# Mutations in a minibinder for the putative oxidoreductase Rv3520c

The target is the putative coenzyme F420-dependent oxidoreductase Rv3520c from Acidimicrobiales.

Target sequence, possibly a single domain: MQQRPGMTVPLPGHLHAQRDNYKKLADLGYTDIWSAEADGADAFTPLAMAAAWEPRLRLGTAIVPAYTRSPALMAQSVATLADAAPGRFAIGIGSSSNVIVERWNAIPFVEPYKKVRDIVRFLQDAMTGEKITKQYDTFNIDGFRLGIRPETKPQILVAALREGMLKLAGREADGQ

Starting binder sequence: GMSAYEKQEMRHDEYQESKRKLAKAFKKLQKDGDDDDDDKEELRRAMRESQRAFDKFLDAMQKYSQ

A model of the two together, with the target as the first chain:
Amino acid sequence: MQQRPGMTVPLPGHLHAQRDNYKKLADLGYTDIWSAEADGADAFTPLAMAAAWEPRLRLGTAIVPAYTRSPALMAQSVATLADAAPGRFAIGIGSSSNVIVERWNAIPFVEPYKKVRDIVRFLQDAMTGEKITKQYDTFNIDGFRLGIRPETKPQILVAALREGMLKLAGREADGQ
Amino acid sequence: GMSAYEKQEMRHDEYQESKRKLAKAFKKLQKDGDDDDDDKEELRRAMRESQRAFDKFLDAMQKYSQ
């Protein structure tokens, strides 16, 4: 297998009616699907539906904004999808944009590098299963223990530190 | 030139249209029994076009955030 073709999801149409289309995608040799958040579907629900319908697909986000979910909820969402699709899920996190973060979600778009870094560190900390009490540069966590433990930890990917939307299905050219 | 607002709206419209074309390609393959090589090629092309349109839409939003 020389390439791993990927496709942005959700596929067009009503989500409840897409089961056969995900089967067709996999039958055509696509191995990976990627969601993102702008003004359409959220990043997790389409992946969860596809994961249940078509086991041949690996799942990723490219990207979920670091700002638009509180840290604990982000950890819960990530762990829940990782548990539903063991070994098949990668969580891609980035800063997004001031349009999405400030203008649409009413959250100050400040310190995007630090915010992404802190969310990634917190996810790593939470996935150990330990109770977390820790001051990060952009938020504080007091006494959180993640209550779901996926069999396989998801891969955590950072898109905001790389040029454009990086391709992560094994086709990445040397650091571009 | 086109304003950042106008460019974002144009890219959004282009992405929506690419999704409509992709939906049509899925339906055509289904109607033709899921095995037609020309329909499969059309579907692959529509998928690539939709991916590119989405990437351009996201790029327009990022440049607008300056």
């Amino acid at each position: 297998m020389q390439q791993r073709p990927g496709m942005t999801v959700p596929l067009p149409g009503h989500l409840h009616a897409q089961r056969d289309n995900y089967k067709k995608l996999a039958d055509l040799g696509y191995t990976d699907i990627w969601s993102a958040e702008a003004d359409g579907a959220d990043a997790f629900t389409p992946l969860a539906m596809a994961a249940a319908w078509e086991p041949r697909l690996r799942l990723g986000t490219a990207i979920v904004p670091a700002y638009t979910r509180s840290p604990a909820l982000m950890a819960q969402s990530v762990a829940t999808l990782a548990d539903a699709a063991p070994g098949r899920f990668a969580i891609g996190i980035g800063s997004s944009s001031n349009v999405i973060v400030e203008r649409w979600n009413a959250i100050p778009f400040v310190e995007p590098y630090k915010k992404v870094r802190d969310i990634v560190r917190f996810l790593q900390d939470a996935m150990t299963g330990e109770k977390i009490t820790k001051q990060y540069d952009t938020f504080n966590i007091d006494g959180f223990r993640l209550g779901i433990r996926p069999e396989t930890k998801p891969q955590i990917l950072v898109a905001a530190l790389r040029e454009g939307m990086l391709k992560l299905a094994g086709r990445e050219a040397d650091g571009q | 030139g086109m304003s950042a607002y106008e460019k974002q709206e144009m890219r959004h419209d282009e992405y929506q249209e690419s999704k409509r074309k992709l939906a049509k390609a899925f339906k055509k393959l289904q109607k033709d029994g899921d095995d037609d090589d020309d329909d499969k090629e059309e579907l692959r092309r529509a998928m690539r076009e939709s991916q590119r349109a989405f990437d351009k839409f996201l790029d327009a939003m990022q440049k607008y955030s300056q």

Every structure and outcome described here was computed, and none was measured.

Round 1. Ala23Met/Phe26Asn was strongly disfavored by the calculation. In the binder's first helix, Ala23 had rested on target Pro12, while Phe26 had lain against target Leu11, Asn21 and Lys24. The mutant could not be placed reliably on the target. Losing a broad aromatic surface and crowding the proline were both plausible causes, but the two could not be separated. The starting sequence remained the working design.

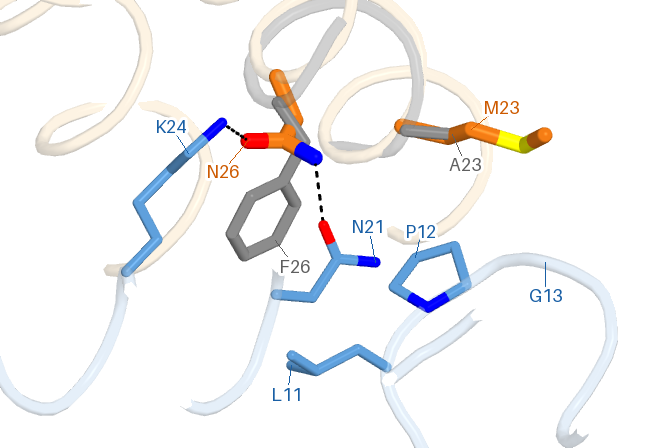
Binder mutations Ala23Met/Phe26Asn near target Leu11, Pro12, Asn21 and Lys24, with old side chains in gray, new ones in orange and target residues in blue. The close-ups each come from a single predicted structure, whose polar contacts are dashed; only those that persist from model to model count as bonds in the text.

Round 2. Lys19Ile was predicted to destabilize the complex and was dropped. Binder Lys19, in the first helix, had only grazed target Pro12, and with isoleucine the binding geometry became uncertain. So small a contact hardly explained the result. Isoleucine branches at its beta carbon, right beside the backbone, which may have suited this helical site poorly.

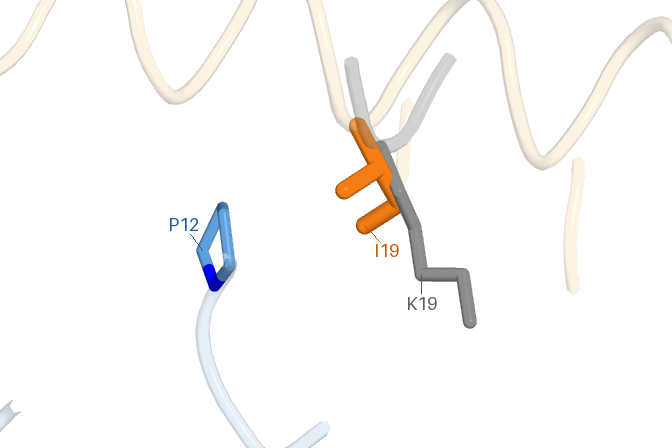
Binder Lys19Ile beside target Pro12.

Round 3. The predicted effect of Leu58Tyr was positive, and the mutation entered the working design. Leu58, in the binder's second helix, had made marginal contact with target Ala38, and the tyrosine made similarly faint contact with target Ile63. A larger ring with a polar tip can suit a partly exposed site, but these contacts did not account for the gain.

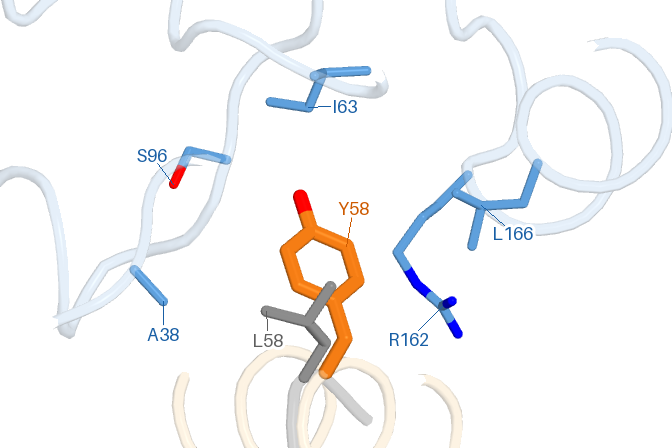
Binder Leu58Tyr with target Ala38, Ile63, Ser96, Arg162 and Leu166.

Round 4. Leu43Ala left predicted binding about the same and was not kept. In the binder's second helix, Leu43 had packed against target Leu28, which alanine scarcely reached. Elsewhere, binder Lys19 settled onto target Pro12, and the backbones of binder Phe26 and Leu29 gained hydrogen bonds to target Lys24, although Phe26 lost target Leu11. These shifts may have offset the lost packing.

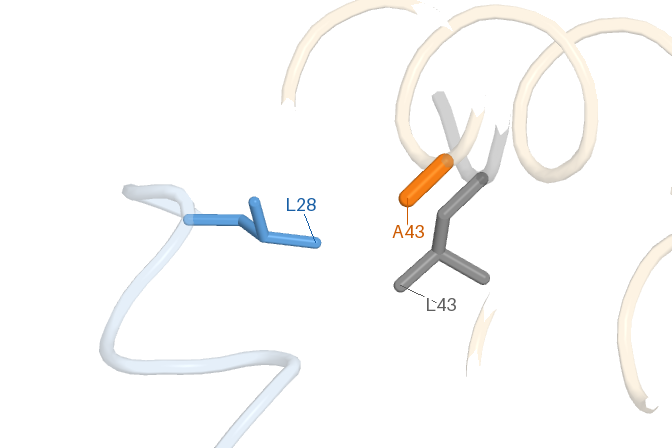
Binder Leu43Ala opposite target Leu28.

Round 5. Lys19Tyr/Leu43Phe/Met47Phe was expected to hurt badly, so the working design stayed as it was. Binder Lys19 had skimmed target Pro12, Leu43 had met target Leu28, and Met47, in the second helix, had nestled against target Met7, Leu25 and Tyr30. With three aromatic rings in their place, no dependable arrangement of the complex emerged. Crowding was a reasonable guess, though no single mutation could be blamed.

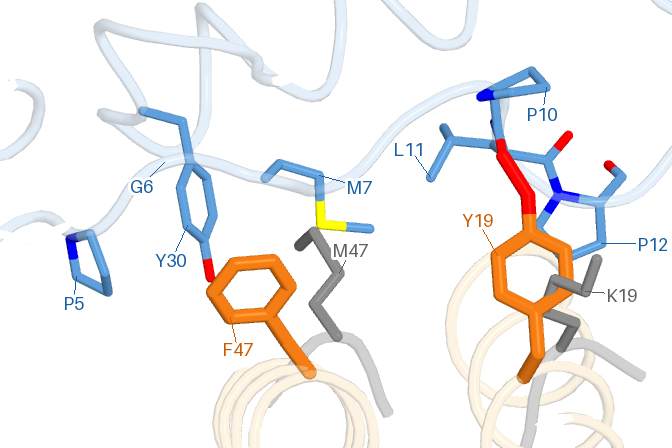
Binder Lys19Tyr and Met47Phe with target residues including Met7, Leu11, Pro12 and Tyr30.

Round 6. With Leu43Tyr alone, the binder was predicted to bind far more weakly, and the mutation was discarded. The leucine's contact with target Leu28 gave way to a complex that could not be modelled with confidence. Since alanine had been tolerated, binder position 43 seemed to have limited room, accepting a smaller side chain much more readily than a rigid ring.

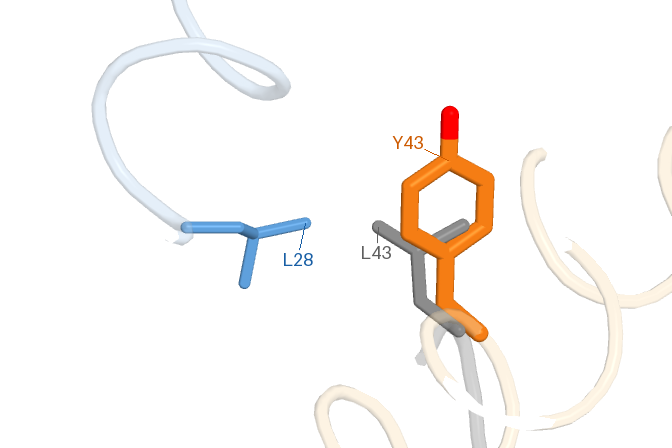
Binder Leu43Tyr next to target Leu28.

Round 7. Met61Phe/Ser65Thr, near the end of the binder's second helix, was predicted to stabilize the complex and was carried forward. Phe61 covered the same target residues as the methionine, Ala38, Ile100 and Trp104, a nonpolar patch well suited to a ring. Ser65 had simply leaned on target Ser97, whereas Thr65 hydrogen-bonded to it through both side chain and backbone and packed against target Val99. Binder Phe54 lost its contact with target Ala36. Either mutation, or both, could have supplied the gain.

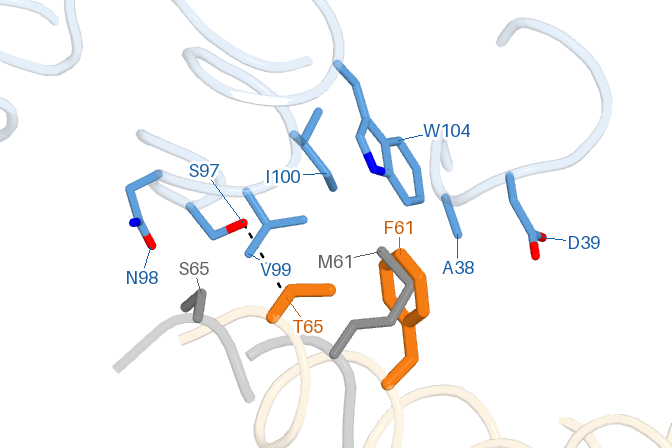
Binder Met61Phe/Ser65Thr with target residues including Ala38, Ser97, Val99, Ile100 and Trp104.

Round 8. The calculation heavily disfavored Lys40Arg/Asp55His, and both mutations in the binder's second helix were left behind. Arg40 lay against target Leu28 as the lysine had, and position 55 had no lasting target contact as either aspartate or histidine. The pair made the binder's net charge more positive, but the contacts offered no explanation for so large a setback.

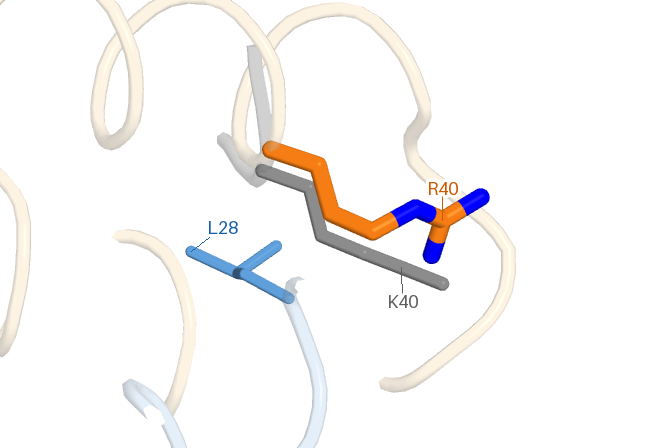
Binder Lys40Arg alongside target Leu28.

Round 9. Met47Leu was expected to help, and it joined the working design. Just before the change, binder Met47 had contacted target Leu25, Leu28 and Tyr30. Leucine kept Leu25 and Tyr30 and exchanged Leu28 for Met7. It is about as large as methionine but less flexible, so it may have filled this hydrophobic site while giving up less freedom of movement.

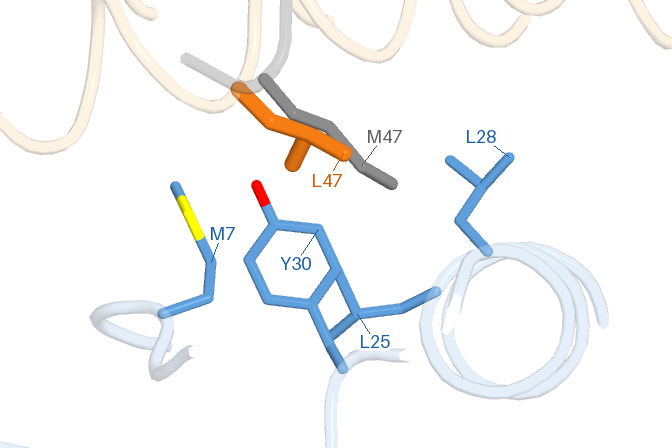
Binder Met47Leu among target Met7, Leu25, Leu28 and Tyr30.

Round 10. For Lys19Val the predicted effect was negative, and the lysine stayed. Binder Val19 packed on target Pro12, which lysine had only brushed, and binder Phe26 also gained contact with that proline. Added contact thus did not guarantee a better outcome. Valine, like isoleucine, is beta-branched and a poorer helix former than lysine, a possible reason why both fared badly.

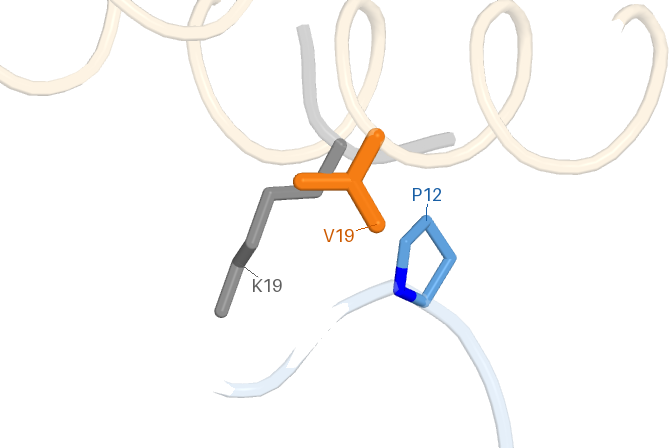
Binder Lys19Val facing target Pro12.

Round 11. Phe54Trp/Gln62Met, both in the second helix, gave a binder predicted to bind more tightly, and it became the working design. Phe54 had touched target Thr8, while the larger tryptophan spanned Thr8 and Ala36. Gln62 had lacked a stable partner, but methionine lay along target Ser96 and Ser97. The backbone of binder Thr65 also gained hydrogen bonds to target Ser97 and the backbone of Val99, although binder Tyr58 lost a contact with target Ala36. Broader coverage of these target loops probably contributed, with each mutation's share unknown.

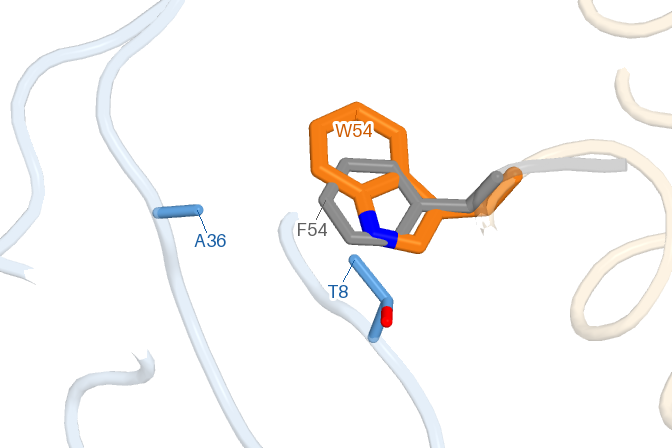
Binder Phe54Trp with target Thr8 and Ala36.

Round 12. Gln8Tyr/Glu9Arg/Gln30Gly was favored by the calculation, and all three mutations were retained. In the binder's first helix, Tyr8 hydrogen-bonded to target Asp39, where glutamine had made no persistent contact. Position 9 had no regular target partner before or after. In the binder's loop, Gly30 gave up the glutamine's light contacts with target Asp20 and Lys24. That lysine lost its salt bridge to binder Asp34 but gained hydrogen bonds to the backbones of binder Phe26 and Leu29. Glycine's flexibility may have allowed this rearrangement, though no mutation was tested alone.

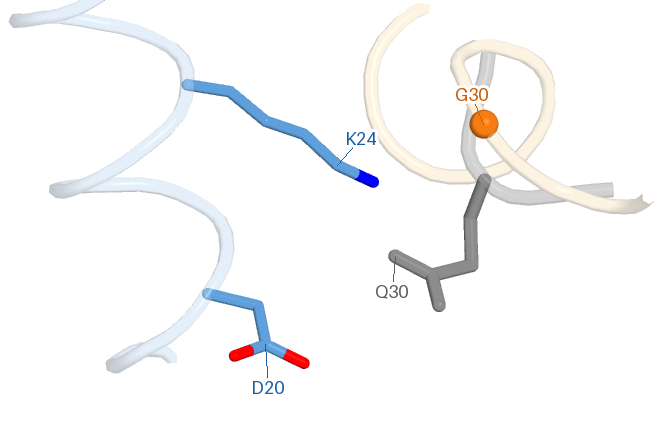
Binder Gln30Gly near target Asp20 and Lys24.

Round 13. Thr65Met was predicted neither to help nor to hurt appreciably, and threonine was kept. Binder Met65 lacked the hydroxyl that had hydrogen-bonded to target Ser97, but bonded to that residue through its backbone. It preserved the backbone bond and packing with target Val99 and also reached Trp104. Extra nonpolar contact may have balanced the missing side-chain bond.

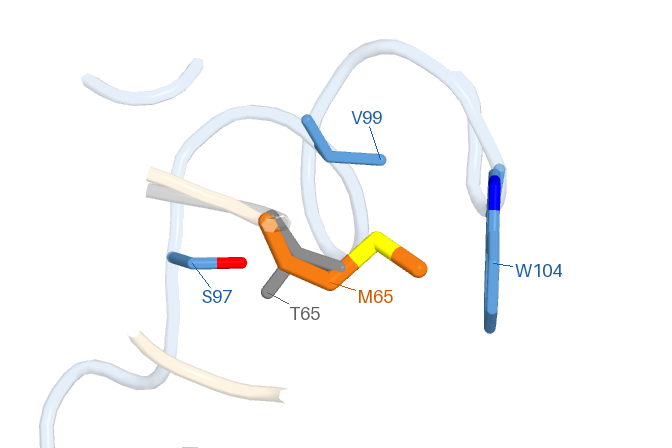
Binder Thr65Met with target Ser97, Val99 and Trp104.

Round 14. The predicted effect of Leu29Phe/Phe57Tyr was essentially neutral, so neither mutation was adopted. In the binder's loop, Phe29 reproduced the leucine's packing and backbone hydrogen bond with target Lys24. In the second helix, Phe57 had just touched target Ala38 and Asp39, whereas Tyr57 hydrogen-bonded to Asp39. Binder Tyr58 also gained contact with target Ala38. Since binder Tyr8 had already provided a partner for Asp39, another may have added little.

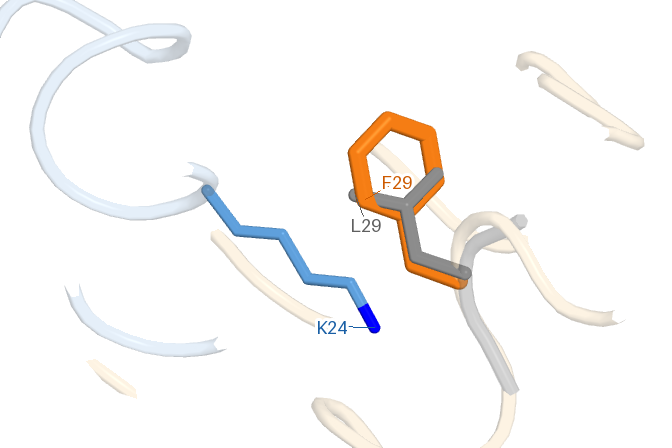
Binder Leu29Phe beside target Lys24.

Round 15. Asp59Val made no real difference to the complex's predicted stability and was set aside. Neither side chain at this position in the binder's second helix engaged the target consistently, although binder Met62 gained packing against target Ser97. Exchanging a charge for a nonpolar group probably mattered little because it had no target surface to cover.

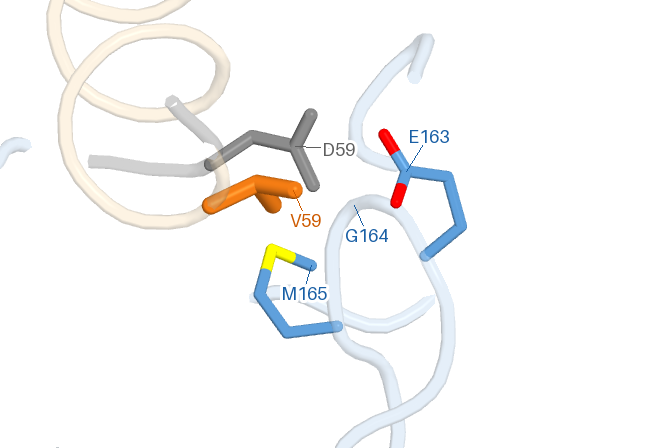
Binder Asp59Val with target Glu163, Gly164 and Met165.

Round 16. With Lys19Met, the binder was predicted to bind about as tightly as before, and the working design was unchanged. Binder Met19 packed against target Leu11 and Pro12, going beyond the lysine's glancing contact. Binder Phe26 gained target Pro12, and binder Tyr58 gained target Ala38. Methionine, like lysine, is unbranched and comfortable in a helix, which may explain why it was tolerated where valine and isoleucine were not.

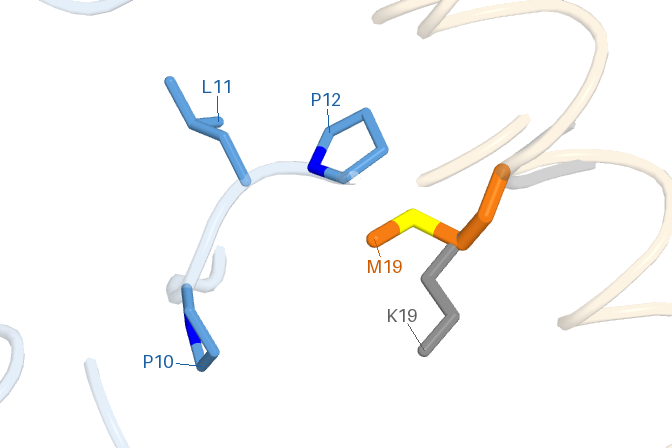
Binder Lys19Met with target Pro10, Leu11 and Pro12.

The best design overall came from round 12 and carried Gln8Tyr/Glu9Arg/Gln30Gly/Met47Leu/Phe54Trp/Leu58Tyr/Met61Phe/Gln62Met/Ser65Thr. The calculation favored it over the starting binder by a wide margin and modelled its interface with confidence.

Final binder sequence: GMSAYEKYRMRHDEYQESKRKLAKAFKKLGKDGDDDDDDKEELRRALRESQRAWDKFYDAFMKYTQ

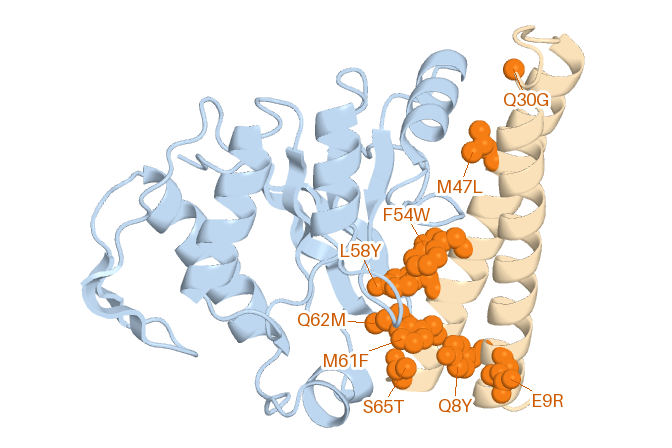
The whole final complex, with the target in pale blue, the binder in pale orange and side chains that differ from the start as orange spheres.

The predictions favored a binder whose second helix laid well-fitted nonpolar side chains along the target. Leucine at binder position 47 suited target Met7, Leu25 and Tyr30. Tryptophan at 54 covered target Thr8 and Ala36, phenylalanine at 61 covered Ala38, Asp39, Ile100 and Trp104, and methionine at 62 met Ser96, although these three were only tested in paired mutations. Tyrosine was preferred to leucine at 58 for unclear reasons. On the binder's first helix, Leu22 and Ala23 rested on target Pro12, and Phe26 on Leu11, Asn21 and Lys24.

Polar contacts completed the modelled interface. Binder Tyr8 hydrogen-bonded to target Asp39, Gln51 to target Thr8, and the backbones of Phe26 and Leu29 to target Lys24. Binder position 65 engaged target Ser97 and Val99 about equally well as threonine or methionine.

The predictions argued against tyrosine, and probably other rings, at binder position 43, where leucine or alanine sufficed opposite target Leu28. They also disfavored beta-branched residues at 19 and the combinations Ala23Met/Phe26Asn, Lys19Tyr/Leu43Phe/Met47Phe and Lys40Arg/Asp55His. Extra packing around target Pro12 and another hydrogen bond to target Asp39 brought no predicted benefit.